The target is nitrogen fixation protein NifU from Mycoplasmopsis citelli, possibly a single domain of it.

Target sequence: MDFNANKAREIIMNHYLDPENKKPLSVDDGEVFFSSTCSDKLILHTKFKDKKLIEASFDGHGCAIFIAASDILLSLLKNKNIDEIEQVLLIYQKFIMQEELSNEQINLLGDLWVFYNVKTHLNRTTCALLTAEKILKN

Starting minibinder: SFEEAKEKFLKLFKEQGVDFDDLLDFLEEFDEEDIELLEELIEEVEKNKGLSKEEYFEIFKKKWKEYFKNNQ

Predicted starting complex, target first:
């Protein structure tokens, strides 16, 4: 895949500084999760109707990779059914670990392509995957 | 140096008395290639004291977008 690092950094920082899916949430408004390897804190709100993700928002604090990945992921997953979401999450996990994927699989990631090189910083893979690992947990 | 610029940036905000846990996370995203942008942000804080955290982040978003547009 042709990776444009400057474009990726621009997209990451735009989502970090101006997230679409980040809203003030208290611990009563969503489930709280912490990263196992860094200080990221995630408050995650989801709502499913007929197995489709109809509401998703997050709050918390952490690195730009965590915030941007959460924002991009929620925009990508909104209005998908659980089976589609599971497929995207599996592909994204493989993508972050730099496993080989087809062009069709990479296209399913939408703007998540911007995180292609986060594995070179091991703690950043945890930041990139926190919300993806938690979005289907109840 | 780049590390000195980061320390100066943090000091300016501590002097403003604003809680910046999110700002520390923001600074960790800078590398040596960003030193010109970091210096511009320092200048904006020095010009615009007494702003809220949200007002500073709006200035930073504008500068960040201009930086990437001008350096593409």
């Amino acid at each position: 895949m042709d990776f444009n690092a400057n474009k990726a950094r621009e997209i990451i920082m735009n989502h970090y500084l101006d997230p679409e899916n980040k809203k003030p949430l208290s611990v009563d408004d969503g489930e709280v999760f912490f990263s196992s390897t860094c200080s990221d804190k995630l408050i995650l709100h989801t709502k499913f109707k007929d197995k489709k993700l109809i509401e998703a928002s997050f709050d918390g604090h952490g690195c730009a990779i965590f915030i941007a990945a959460s924002d991009i992921l929620l925009s990508l997953l909104k209005n998908k059914n659980i089976d589609e979401i599971e497929q995207v999450l599996l592909i994204y996990q493989k993508f972050i670990m730099q496993e080989e994927l087809s062009n069709e699989q990479i296209n399913l990631l939408g703007d998540l392509w911007v995180f292609y090189n986060v594995k070179t910083h091991l703690n950043r893979t945890t930041c990139a995957l926190l919300t993806a690992e938690k979005i289907l947990k109840n | 140096s780049f590390e000195e610029a980061k320390e100066k940036f943090l000091k300016l905000f501590k002097e403003q008395g604003v809680d910046f846990d999110d700002l520390l996370d923001f600074l960790e995203e800078f590398d040596e290639e960003d030193i010109e942008l970091l210096e511009e942000l320092i200048e904006e804080v020095e010009k615009n004291k007494g702003l809220s955290k949200e007002e500073y982040f709006e200035i930073f978003k504008k500068k960040w977008k201009e930086y990437f547009k001008n350096n593409q």

All structures and binding effects below come from computation, and none has been measured.

## Mutant 1

The binder changes from E to R at position 29, in helix 2, and K to P at position 61, in helix 4. Neither old residue has a known partner, since the starting design cannot be reliably placed on the target.

The mutant ranks worse, so the starting design remains the template. Its placement is still uncertain. Proline may disrupt helix 4, but there are no contacts to explain the result.

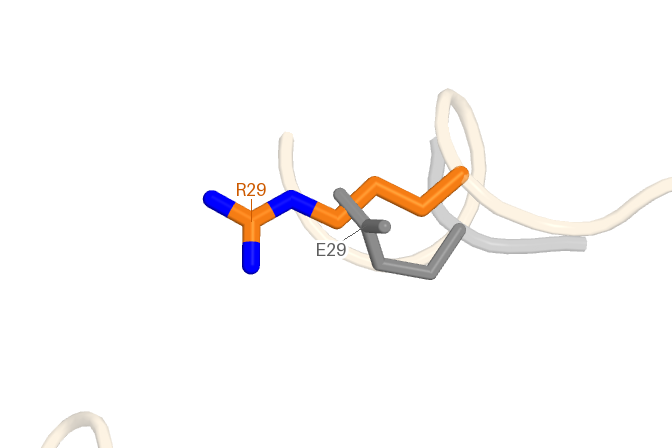
E to R at position 29, with the old binder laid onto the new pose, the old side chain gray and the new one orange; target residues, blue in close-ups, are too distant to be drawn. Dashes in these pictures mark polar contacts in a single prediction; some don't hold up in repeat predictions, and the text doesn't count them.

## Mutant 2

The mutations are D to N at position 25 in helix 2, and F to W at position 57 and F to M at position 68 in helix 4. The old residues have no assignable contacts.

Predicted affinity rises, and this mutant becomes the template. A defined interface appears: binder N25 lies against target G62 and hydrogen-bonds to its backbone, binder W57 covers target Y16 and L17, and binder M68 meets target E10. A neutral amide plausibly suits the exposed loop backbone, and a larger ring the hydrophobic helix face, though their contributions cannot be separated.

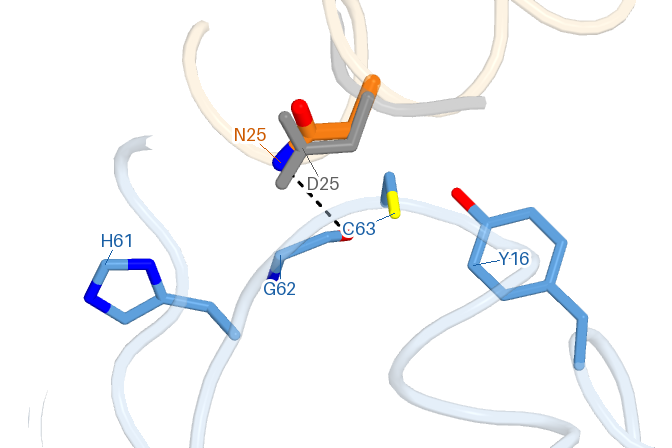
D to N at position 25, with target Y16, H61, G62 and C63.

## Mutant 3

Helix 2 takes D to E at position 22, F to E at position 26 and E to N at position 29. Binder D22 grazes target Y16 and H61. Binder F26 rests on target L17 and makes a backbone hydrogen bond to Y16. Binder E29 contacts target M13 and A64, with a salt bridge to R124 and a backbone hydrogen bond to R9.

The calculation strongly disfavors this mutant, and the template stays. The binder no longer has a reliable position. Putting a charge against the target's hydrophobic L17 is one likely cost.

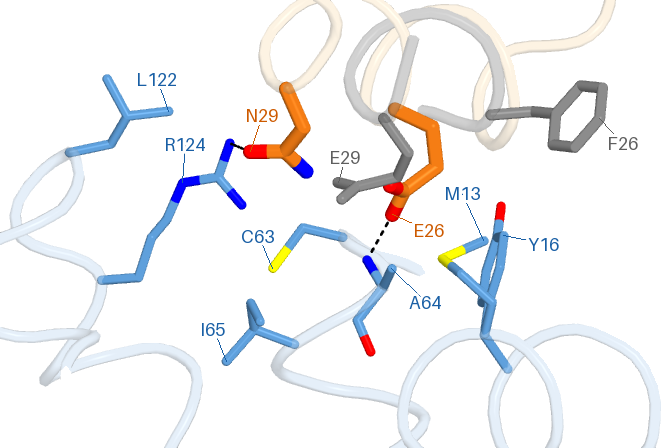
E to N at position 29 and F to E at position 26, with target M13, Y16, C63, A64, I65, L122 and R124.

## Mutant 4

This mutant combines N to L at position 25, F to Y at position 26 and E to W at position 29. In the template, these residues engage the target's G62, its Y16 and L17, and its R9, M13, A64 and R124, respectively.

It is inferior by the score and is dropped. Its docking is uncertain, so the cause is too. Leucine has no side-chain group to hydrogen-bond with the target backbone, which may contribute.

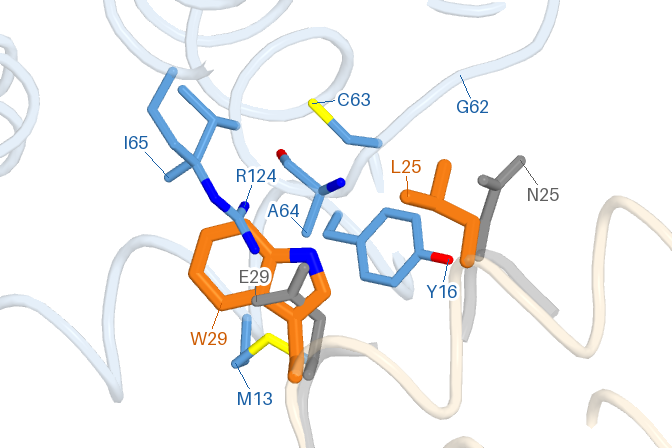
E to W at position 29 and N to L at position 25, laid onto the earlier design's pose, with target M13, Y16, G62, C63, A64, I65 and R124.

## Mutant 5

The mutations are D to Q at position 34, in a loop, and K to Q at position 63, in helix 4. Binder D34 forms a salt bridge with target R9, while binder K63 has no lasting partner on the target.

The pair is predicted to weaken binding and is not kept. No dependable pose emerges. Glutamine cannot form the salt bridge, but that loss alone is not shown to be the cause.

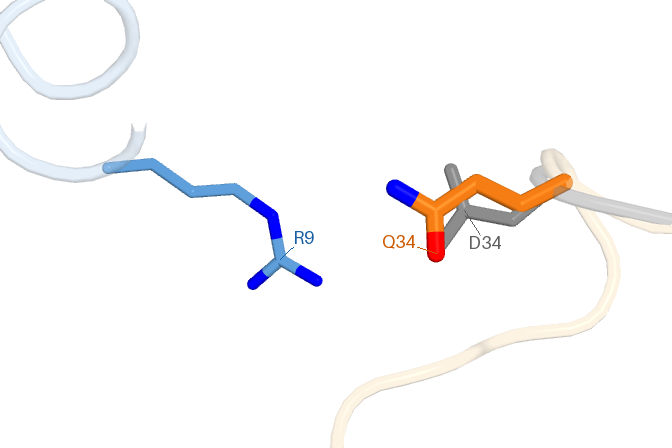
D to Q at position 34, with target R9.

## Mutant 6

Here the binder has N to H at position 25 and E to S at position 29. The asparagine hydrogen-bonds to target G62, and the glutamate reaches target R9, M13, A64 and R124.

Predicted affinity is essentially unchanged, and the template stays. Binder H25 touches target G62 without the hydrogen bond. Binder S29 keeps only the R9 backbone bond and the M13 contact, while binder W64 gains a hydrogen bond to target N14. Neither the G62 bond nor this salt bridge to R124 seems indispensable.

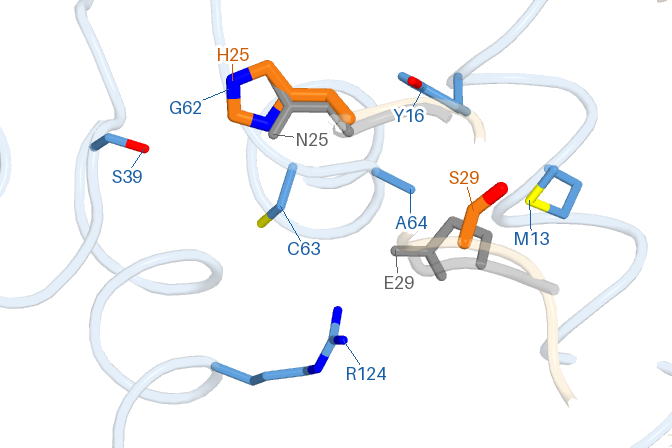
E to S at position 29 and N to H at position 25, with target M13, Y16, S39, G62, C63, A64 and R124.

## Mutant 7

The mutations are E to L at position 29, F to L at position 30 in the following loop, and F to M at position 60 in helix 4. Binder E29 lies on target M13 and A64 and pairs with R124. Binder F30 only brushes target R9, and binder F60 makes no consistent contact.

This mutant ranks far better and becomes the template. Binder L29 gives up the salt bridge, keeps the backbone bond to target R9, and sits among target I12, M13 and A64. Binder L30 also meets M13, and binder M60 skims target L17. Binder D22 and N25 gain hydrogen bonds to target Y16. The leucines probably match this nonpolar patch better, although no mutation is tested alone.

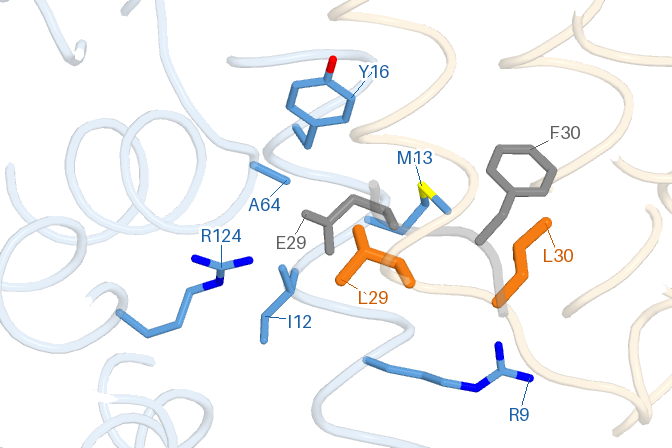
E to L at position 29 and F to L at position 30, with target R9, I12, M13, Y16, A64 and R124.

## Mutant 8

The binder receives N to L at position 25, F to Y at position 26 and M to G at position 60. Binder N25 hydrogen-bonds to target Y16 and G62 and touches C63. Binder F26 lies on target M13 and L17, and binder M60 lightly contacts L17.

Predicted affinity falls sharply, so the template is retained. The pose becomes unreliable, as in mutant 4, which shares the first two mutations. That pair may suit the site poorly, and glycine may also loosen helix 4.

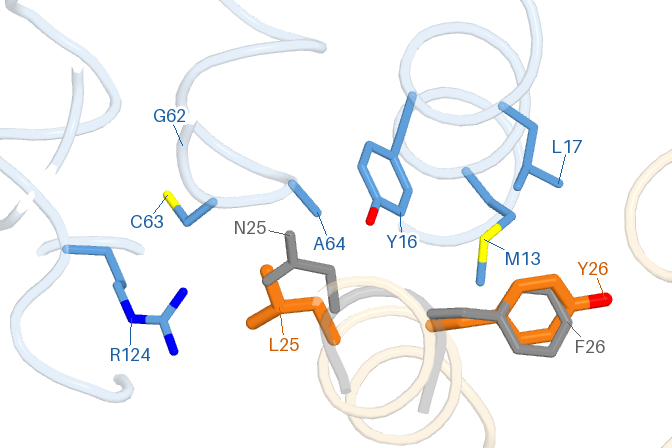
N to L at position 25 and F to Y at position 26, with target M13, Y16, L17, G62, C63, A64 and R124.

## Mutant 9

This mutant carries D to L at position 22, F to R at position 26 and W to Y at position 64. Binder D22 hydrogen-bonds to target Y16, and binder F26 covers target M13 and L17. Binder W64, in helix 4, spans target E10, M13 and L17 and hydrogen-bonds to N14.

It is far inferior by the score and is set aside. The model cannot settle on a placement. A charge and a smaller ring probably both serve the target's M13 and L17 patch poorly.

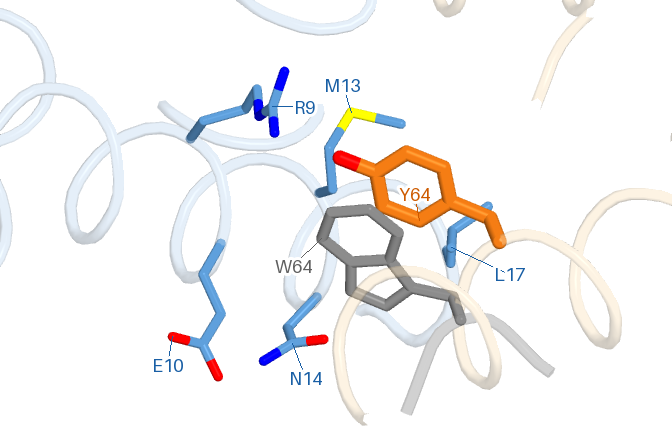
W to Y at position 64, with target R9, E10, M13, N14 and L17.

## Mutant 10

The mutations are V to M at position 18, in a loop, and F to R at position 20, in helix 2. Neither old residue is in sustained contact with the target.

The calculation favors this mutant, which becomes the template. The new residues also stay clear of the target, and the hydrogen bonds to target Y16 gained in mutant 7 disappear. The contacts do not explain the gain, which might arise within the binder's own fold.

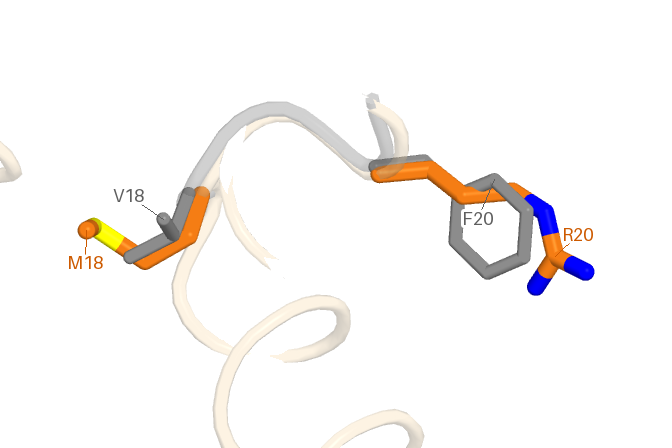
V to M at position 18 and F to R at position 20, with no target residue near enough to draw.

## Mutant 11

Three aromatics change: F to Y at position 26, W to L at position 57 and W to F at position 64. All three touch target L17. Binder W57 also hydrogen-bonds to its backbone and covers target Y16, while binder W64 hydrogen-bonds to target N14.

The mutant ranks far worse and is not carried forward. Binder Y26 keeps the old contacts, but binder L57 only just reaches target L17. Binder F64 lies on target R9, E10 and M13, losing L17 and N14. Contacts gained elsewhere do not compensate. Tryptophan's broad ring and hydrogen-bonding NH are probably both missed.

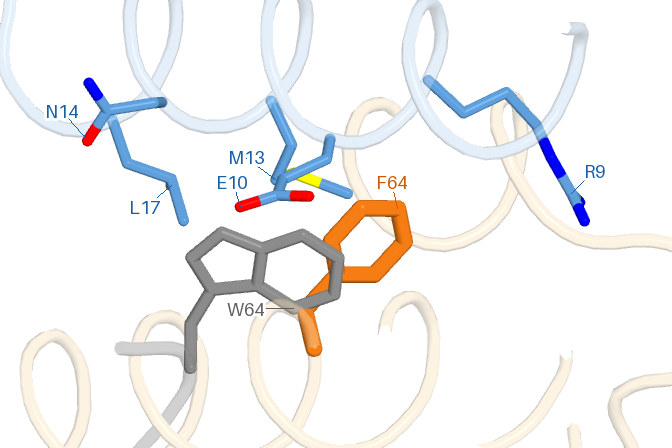
W to F at position 64, with target R9, E10, M13, N14 and L17.

## Mutant 12

The mutations are L to F at position 30, W to V at position 57 and K to I at position 61. Binder L30 touches target M13, and binder W57 covers target Y16 and L17. Binder K61 runs along target L17 and forms a salt bridge with D18.

Together they are predicted to weaken binding greatly, and the template stands. No trustworthy pose remains. Valine offers much less surface and isoleucine cannot pair with an acid, so either could contribute.

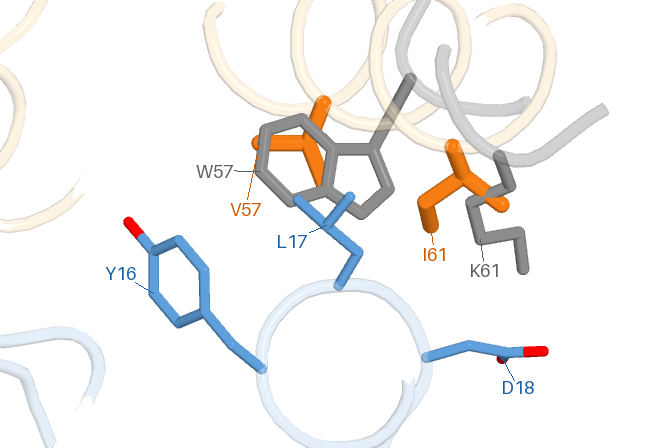
K to I at position 61 and W to V at position 57, with target Y16, L17 and D18.

## Mutant 13

The binder takes D to M at position 22, D to S at position 34 and W to G at position 64. Binder D22 has a backbone hydrogen bond to target Y16, binder D34 pairs with target R9, and binder W64 spans target E10, M13, N14 and L17.

Predicted affinity falls steeply, and the mutant is discarded. Binder M22 keeps the backbone bond. Binder S34 loses R9, but binder D31 takes over the salt bridge. Binder G64 scarcely reaches target M13, and binder L30 loses that residue too. With the other two interactions preserved or replaced, the missing tryptophan is the likeliest cause.

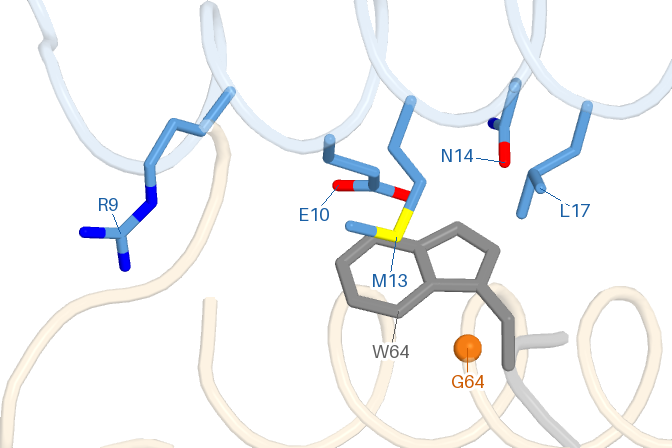
W to G at position 64, with target R9, E10, M13, N14 and L17.

## Mutant 14

Helix 2 receives D to Q at position 22, F to I at position 26 and L to W at position 29. The old residues contact, respectively, the target's Y16, its M13 and L17, and its R9, I12, M13 and A64.

The mutant ranks about level with the template, which is kept. Binder Q22 preserves the backbone bond, binder I26 adds target Y16, and binder W29 extends to target I65 and L122. Binder L30 loses target M13. The site apparently accepts other hydrophobic shapes, but wider contact brings no net gain.

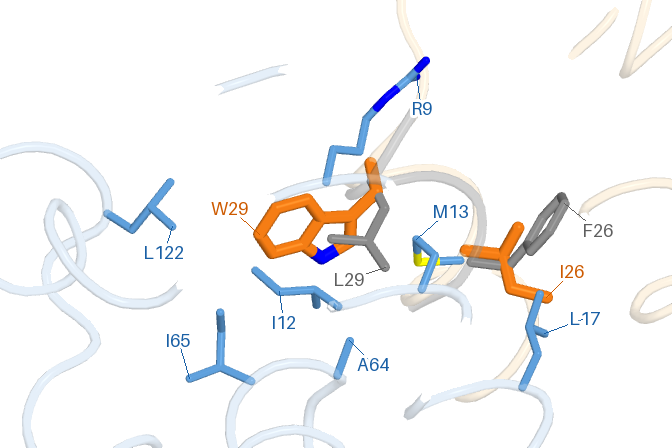
L to W at position 29 and F to I at position 26, with target R9, I12, M13, L17, A64, I65 and L122.

## Mutant 15

The mutations are F to L at position 26, W to D at position 57 and K to Q at position 65. Binder F26 and W57 share target L17, and binder K65, in helix 4, forms a salt bridge with target D18.

This combination is heavily disfavored by the calculation, leaving the template in place. The binder's position is unresolved. Since isoleucine was tolerated at position 26, suspicion falls more on the acid placed near target L17 and D18, and on the lost salt bridge.

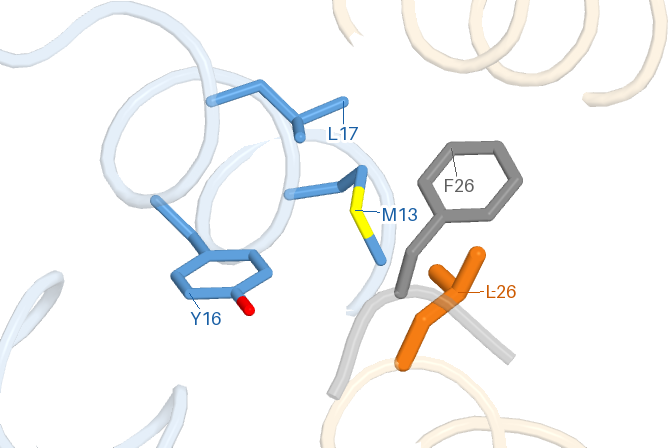
F to L at position 26, with target M13, Y16 and L17.

## Mutant 16

The binder changes from D to G at position 34, E to K at position 46 in helix 3, and K to R at position 63. Only binder D34 holds a steady contact, its salt bridge with target R9.

Predicted binding is about the same, and the template stays. None of the new residues engages the target. Binder L29 loses its backbone bond to target R9 but gains Y16, while binder N25 adds a hydrogen bond to Y16 and a contact with target A64. The R9 salt bridge thus appears dispensable, and its loss is an incomplete explanation for mutant 5.

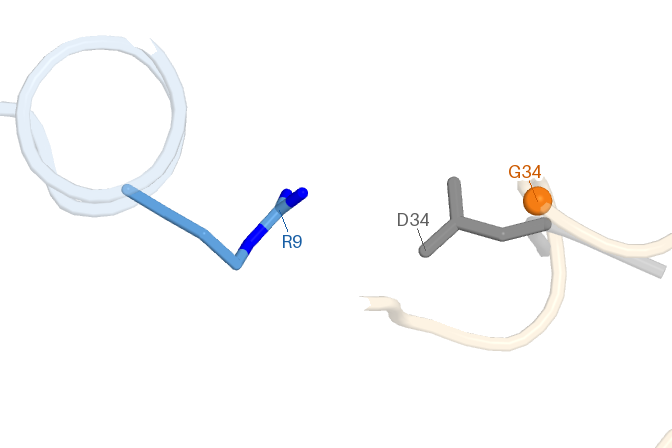
D to G at position 34, with target R9.

## What the predictions favor

The best design is mutant 10, which includes the mutations of mutants 2 and 7. It ranks far better than the start and has a confidently modelled interface.

Final sequence: SFEEAKEKFLKLFKEQGMDRDDLLNFLELLDEEDIELLEELIEEVEKNKGLSKEEYWEIMKKKWKEYMKNNQ

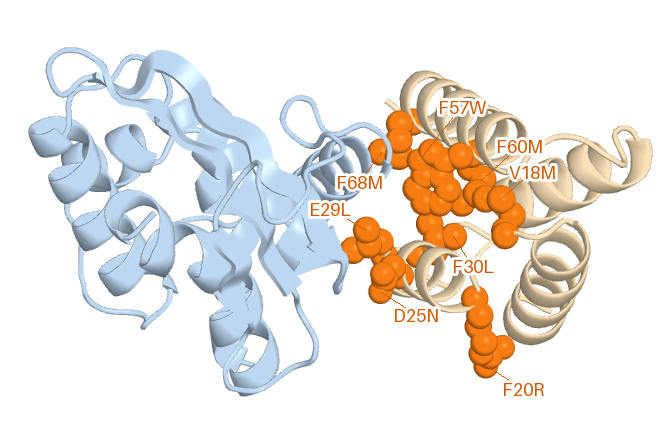
The final complex, with the target pale blue, the binder pale orange and side chains that differ from the start as orange spheres.

The predictions favor hydrophobic cover for target I12, M13, Y16, L17 and A64, supplied by binder helices 2 and 4. Tryptophans at binder positions 57 and 64 appear central, each pairing a broad surface with a hydrogen bond, to the target's L17 backbone and N14 respectively. Binder position 26 suits phenylalanine or isoleucine, and positions 29 and 30 suit leucine, with room for tryptophan at 29.

Around this patch, the calculation favors a polar residue at binder position 25, asparagine or histidine, beside target G62. Binder K61 and K65 complement target D18, E28 pairs with target R124, and M68 and Q72 meet target E10. Binder positions 22 and 34 tolerate some substitution.

The changes to avoid are replacing either tryptophan with a smaller residue, putting a charge or tyrosine at binder position 26, and putting leucine at position 25. Every mutant with one of these ranks worse, though each also carries other mutations.